The target is acetolactate synthase isozyme 1 small subunit.

Target sequence: MQKQHDNVILELTVRNHPGVMTHVCGLFARRAFNVEGILCLPIQGSEHSRIWLLVNDDQRLEQMMAQIDKLEDVTNVARNQSDPTMFNKIAVFFE

Starting minibinder sequence: GYTEEEILEAIKKKLRKVKKKLRKKKPSIFVLRIEFGGLVIYLVIRPPNASGSAETFARLFLAAESDEEAILVEQ

In silico complex, binder last:
């Protein structure tokens, strides 16, 4: 049994336009790239939202980030920029 | 504005309210829409041990926008 690294958090900044999440999710679905969780919060006082994606550490991740960054409404993509504790505290409710 | 701690507590409160229902329904993927202080927060989770593939991910987002799949909205 191979032990996998813990999950990685991708942090996206996106414009508040219809269809943004569908485009992001479509990229992952097309490549059969699993997503374990999504948290979407408006950035207070802004026309943007923050999206955190909890994903598995996968060798395709850098390629995926590059594709996300090409989406019209995505203004920033970064990994491990947020405190992962929030997802861990939330995930415990589902074990 | 609200702090991250305050937002986290709002999410936890919602999760506590729906935990029993989610354990009974055992959905493959669920969406929570949480209203807090004029903010609308979306949380989408694939529960541990749930069968589901990346191919259903686009349907997950569509369900989230329509609130059709498993949404509890806090007043």
């Amino acid at each position: 049994m191979q032990k996998q690294h813990d999950n990685v958090i991708l942090e996206l900044t996106v414009r508040n336009h219809p269809g943004v999440m569908t485009h992001v999710c479509g990229l992952f679905a097309r490549r059969a790239f699993n997503v374990e969780g999504i948290l979407c919060l408006p950035i207070q006082g802004s026309e943007h939202s923050r999206i955190w994606l909890l994903v598995n550490d996968d060798q395709r991740l850098e390629q995926m980030m590059a594709q996300i960054d090409k989406l019209e409404d995505v203004t920033n993509v970064a990994r491990n920029q947020s405190d992962p504790t929030m997802f861990n505290k939330i995930a415990v409710f589902f074990e | 504005g609200y702090t991250e701690e305050e937002i986290l507590e709002a999410i936890k409160k919602k999760l506590r309210k729906v935990k029993k229902k989610l354990r009974k329904k055992k959905p493959s993927i669920f969406v929570l829409r949480i209203e807090f202080g004029g903010l609308v927060i979306y949380l989408v989770i694939r529960p541990p041990n749930a069968s589901g593939s990346a191919e259903t991910f686009a349907r997950l987002f569509l369900a989230a926008e329509s609130d059709e799949e498993a949404i509890l909205v806090e007043q």

All structures and binding outcomes described here were predicted by computation, and none was measured.

## Round 1: L22I

L22, in the binder's first helix, rested against target F94. The L22I change was predicted to be neutral for binding, so the starting design remained the parent sequence. I22 kept no consistent contact with the target, while binder F57 picked up target E36. The contact from position 22 was apparently dispensable.

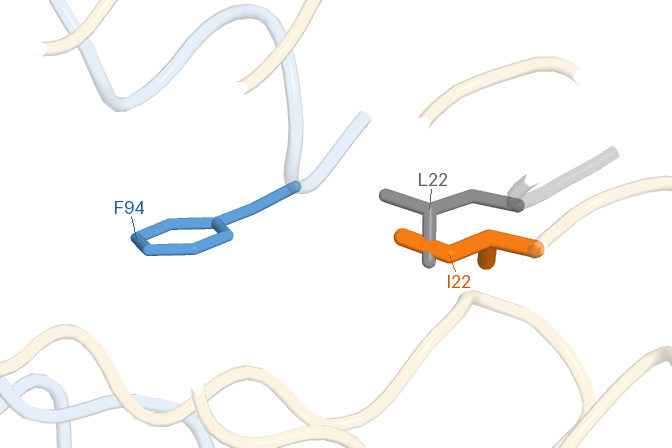
L22I near target F94, with the old side chain in gray, the new one in orange and target residues in blue. These views use one predicted model apiece and draw its polar contacts as dashes; the text counts only contacts that most of the models share.

## Round 2: V44K

V44, in the binder's second strand, hydrogen-bonded backbone to backbone with target I38 and lay against its side chain. With V44K, predicted affinity fell far below that of the parent sequence. No reliable bound arrangement emerged. Lysine probably suited the site poorly because it brought a charge to a hydrophobic contact and favors strands less than valine does.

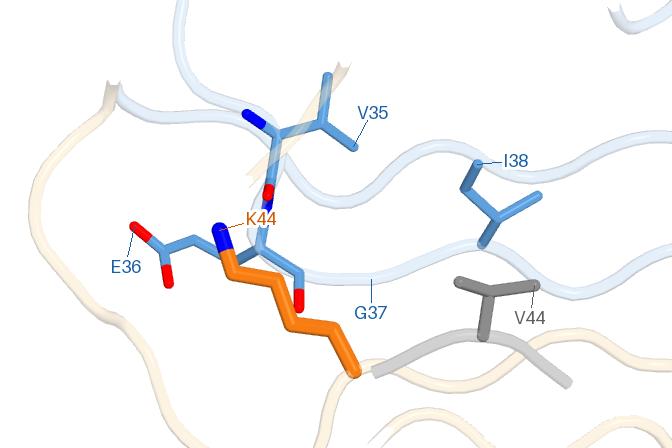
V44K laid onto the parent's pose, with target V35, E36, G37 and I38.

## Round 3: K12R

K12, in the first helix, leaned on target F93 and sat close to the like charge of target K89. Following K12R, the modelled complex showed impaired binding, and the binder's placement became uncertain. Arginine preserved any repulsion from K89, and its bulkier tip may have been harder to accommodate.

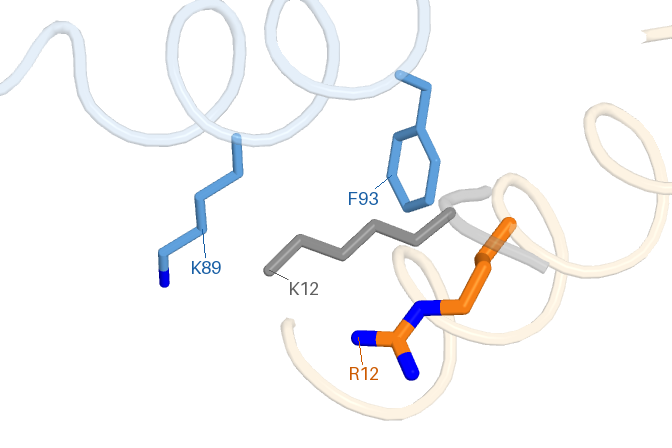
K12R with target K89 and F93.

## Round 4: R16A

R16, a helical turn further along, also lay against target F93. Swapping in alanine gave a much weaker predicted binder, with no dependable docking to inspect. Arginine's long side chain can cover an aromatic ring, and a methyl group probably could not reach far enough to do the same.

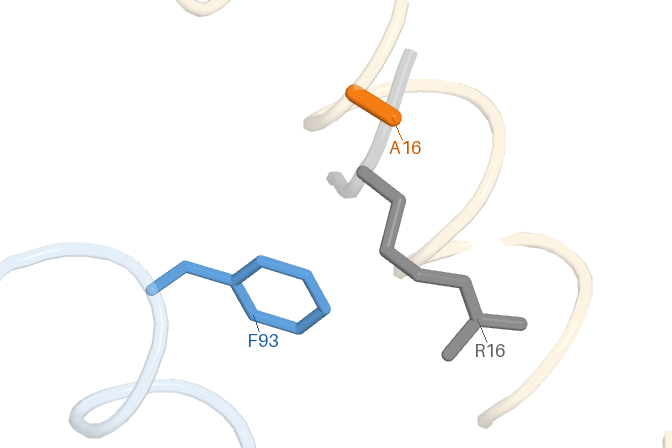
R16A with target F93.

## Round 5: L43I

L43, in the second strand, contacted target L39. On this prediction, L43I made binding much weaker. The variant could not be placed on the target with confidence. Since the two residues match in size and hydrophobicity, shape was the likely issue: isoleucine branches next to the backbone and may not have filled the space as leucine did.

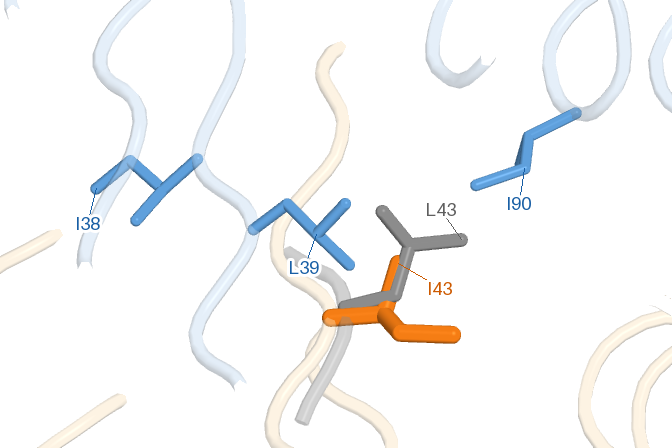
L43I with target I38, L39 and I90.

## Round 6: F61L

F61, in the binder's second helix, nestled against target M21. F61L appeared to leave predicted affinity lower, and the binding geometry was no longer well defined. Methionine packs well against aromatic rings, and the smaller leucine may have left that part of the target poorly covered.

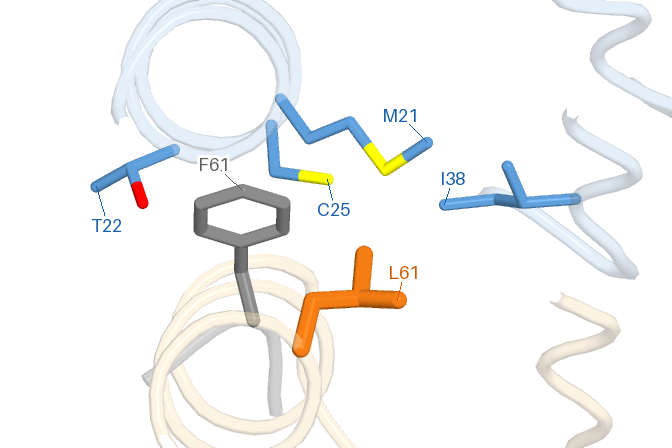
F61L with target M21, T22, C25 and I38.

## Round 7: Y42F

Y42, in the second strand, shared a backbone hydrogen bond with target C40. The Y42F change hurt predicted binding and yielded no trustworthy complex. Phenylalanine lacks only the hydroxyl and can form the same backbone bond, so the known contact did not explain the loss.

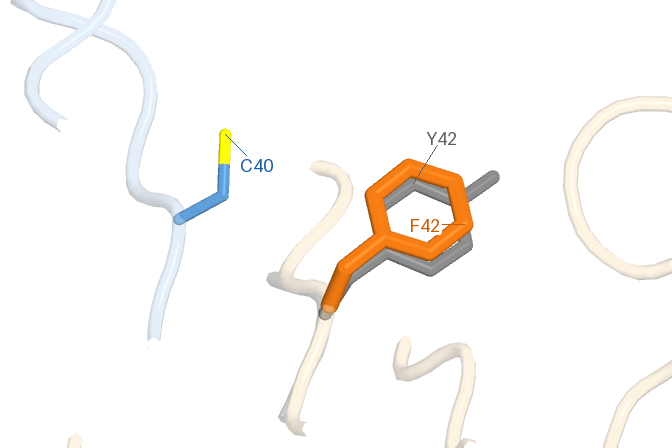
Y42F with target C40.

## Round 8: K12L

This round replaced K12, the first-helix lysine beside target F93 and K89, with leucine. Predicted affinity rose greatly, and the variant became the parent sequence. L12 only brushed target K89, I90 and F93, while binder F57 gained contact with target E36 and binder A58 with target C25.

Because leucine itself touched so little, the benefit plausibly came from removing a positive charge next to K89. That reading also fitted round 3, where arginine kept the charge and fared worse.

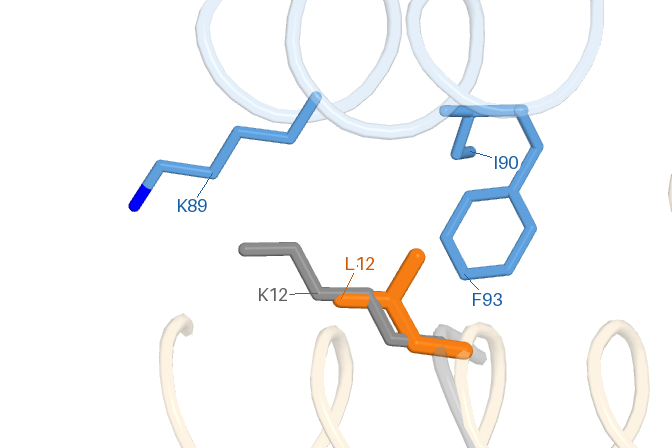
K12L with target K89, I90 and F93.

## Round 9: L43R

In the new parent sequence, strand residue L43 contacted both L39 and I90 of the target. Following L43R, modelled binding was severely impaired, and no convincing bound structure was found. Arginine would have pushed a charged group between hydrophobic side chains. Together with round 5, this suggested a site that needed both the nonpolar character and the shape of leucine.

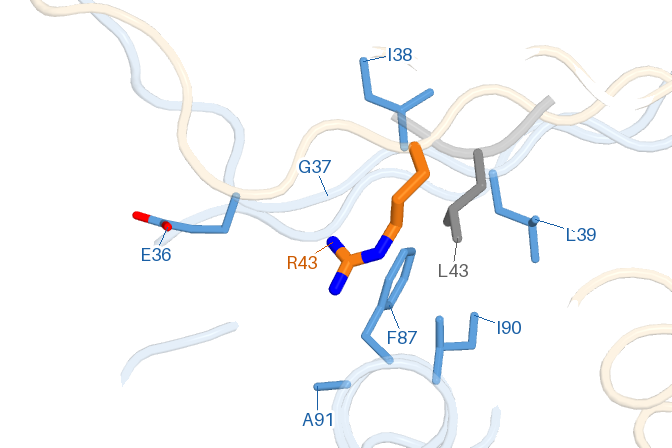
L43R with target E36, G37, I38, L39, F87, I90 and A91.

## Round 10: E5Q

E5, early in the first helix, formed a salt bridge with target K89. With glutamine swapped in, the design ended up a weaker predicted binder. Q5 merely grazed K89. Glutamine has nearly the shape of glutamate without the charge, so the lost attraction was the likely cause. As at position 12, the result was consistent with K89 favoring a less positive binder surface.

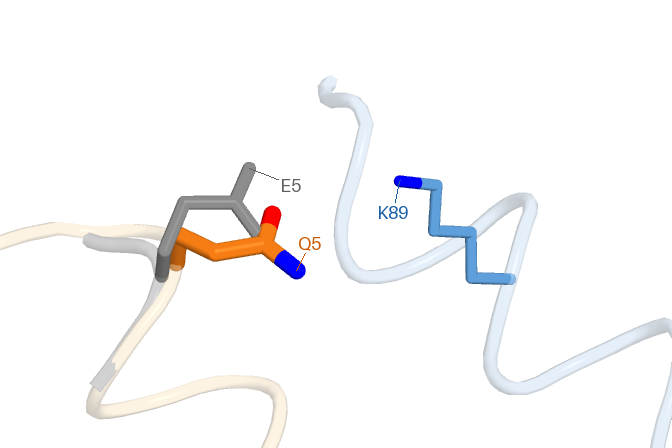
E5Q with target K89.

## Round 11: I7K

I7, in the first helix, sat against target L41 and M86. By the prediction, I7K made binding far weaker, leaving the binder without a well-defined position. Isoleucine had bridged nonpolar side chains from a target strand and a target helix, and burying lysine's charge there was probably costly.

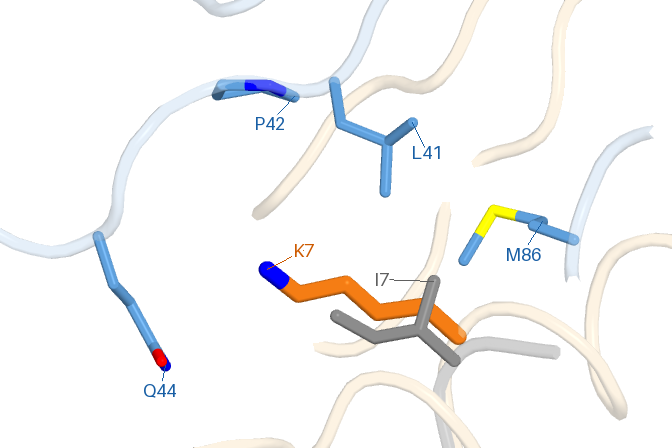
I7K with target L41, P42, Q44 and M86.

## Round 12: I45M

I45, in the second strand, touched target F94. I45M seemed to leave computed affinity about where it was, and it was not carried forward. M45 retained F94 and also reached target F87. The site evidently tolerated a longer, flexible hydrophobic side chain, although the added contact brought no clear benefit.

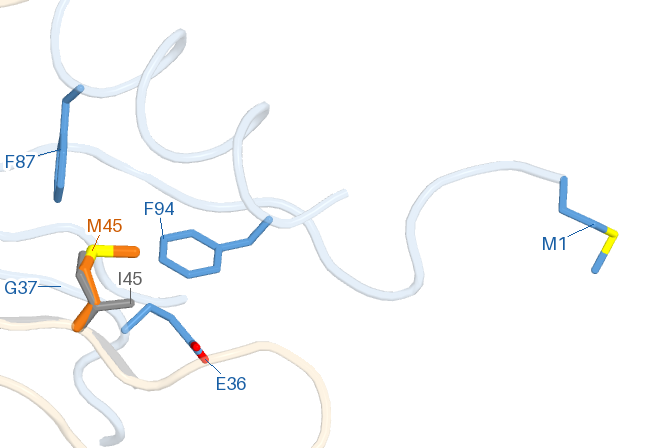
I45M with target M1, E36, G37, F87 and F94.

## Round 13: V44I

Strand residue V44 still met target I38 through both backbone and side chain. The V44I change helped predicted binding and joined K12L in the parent sequence. I44 kept the same hydrogen bonding and packing partner, while binder F61 lost a contact with target C40.

The contacts alone did not account for the gain. Isoleucine may have fitted more snugly against I38 while preserving valine's strand-favoring branching and nonpolar character, both of which lysine had given up in round 2.

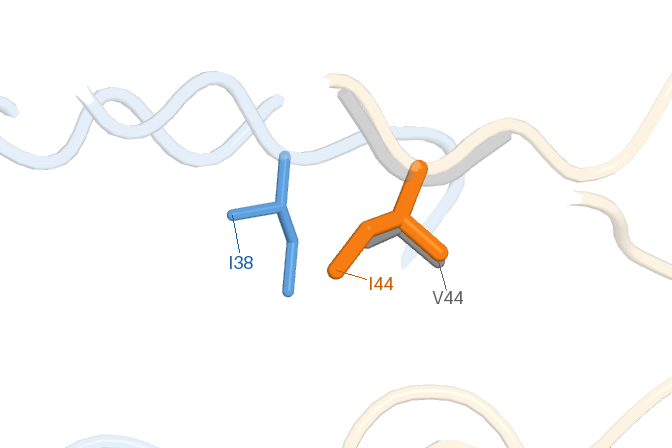
V44I with target I38.

## Round 14: E55D

E55, in the second helix, made only glancing contact with target A29. With E55D, predicted affinity dropped far below that of the parent sequence. D55 touched A29 just as lightly, so the contacts offered no explanation. Aspartate is less favorable in helices and may have unsettled the one carrying binder A54, F57 and F61.

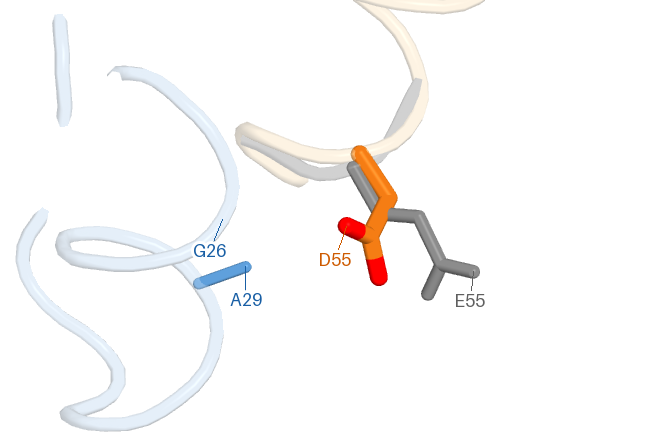
E55D with target G26 and A29.

## Round 15: V40W

V40, in the second strand, lightly touched target C40 and P42. Following V40W, the modelled complex showed poorer binding. W40 engaged those residues no more closely, but contacts shifted elsewhere. Binder A54, A58 and F61 gained target C25, T22 and C40, respectively, while binder I45 and P48 both lost target F94. The bulky ring may have shifted the binder toward its second-helix contacts at the expense of F94.

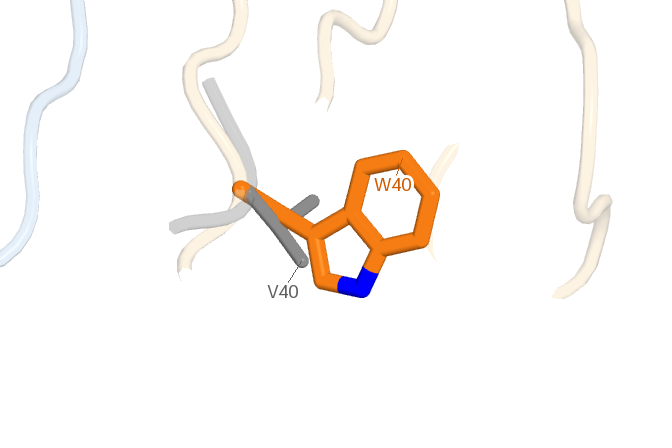
V40W, with no target residue close enough to be drawn.

## Round 16: F57M

F57, in the second helix, spread across target V35, E36, G37 and I38. Swapping in methionine gave a design predicted to bind much like the parent sequence, which was retained. M57 held V35 and I38 but not E36 or G37, and binder A54 traded target F28 for C25. Covering the hydrophobic side chains seemed to be enough here, with no need for an aromatic ring.

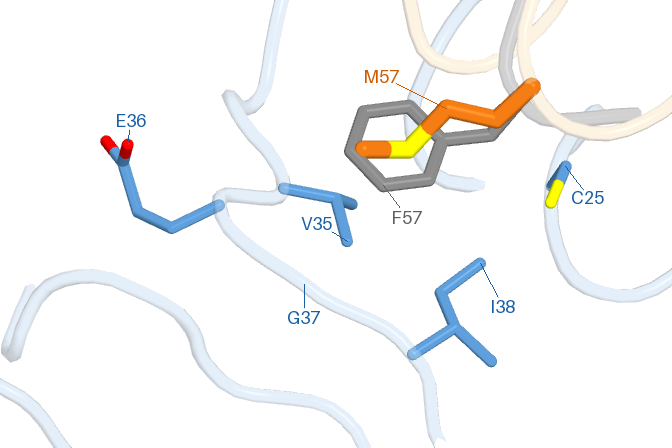
F57M with target C25, V35, E36, G37 and I38.

## What the predictions favor

The best design carried K12L and V44I. It was predicted to bind far better than the starting design, with a confidently modelled interface.

Final sequence: GYTEEEILEAILKKLRKVKKKLRKKKPSIFVLRIEFGGLVIYLIIRPPNASGSAETFARLFLAAESDEEAILVEQ

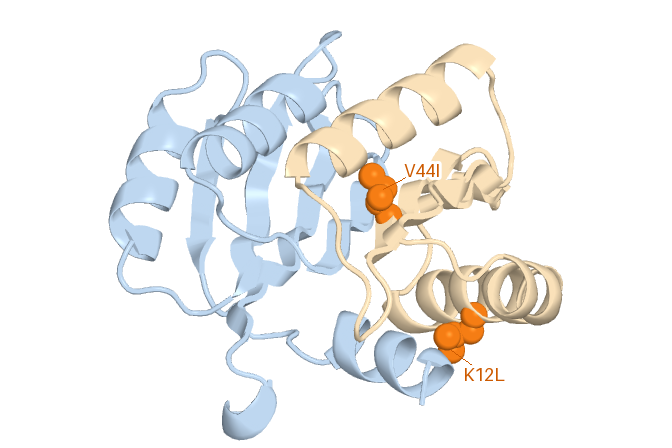
The final complex, with the target in pale blue, the binder in pale orange and the side chains that differ from the start as orange spheres.

The predictions favored a binder strand paired with the target's, with backbone hydrogen bonds from binder Y42, I44 and R46 to target C40, I38 and E36, and a salt bridge from R46 to E36. Along that strand, they preferred isoleucine at 44 against target I38, leucine at 43 against target L39 and I90, and tyrosine over phenylalanine at 42. Position 45 accepted isoleucine or methionine against target F94.

In the first helix, they favored hydrophobic I7 against target L41, with L8 and I11 covering target I90. Near target K89, glutamate at 5 and uncharged leucine at 12 did best. Arginine at 16 fared far better than alanine, although in the final model it was binder L15 and K19 that covered target F93. In the second helix, phenylalanine at 61 suited target M21, while either phenylalanine or methionine at 57 served for target V35 and I38.

The predictions argued against positive charge at binder positions 7, 12, 43 and 44, smaller side chains at 16 and 61, and tryptophan at 40. Even conservative replacements such as L43I and E55D were heavily disfavored, so neither chemical similarity nor light contact with the target made a replacement safe.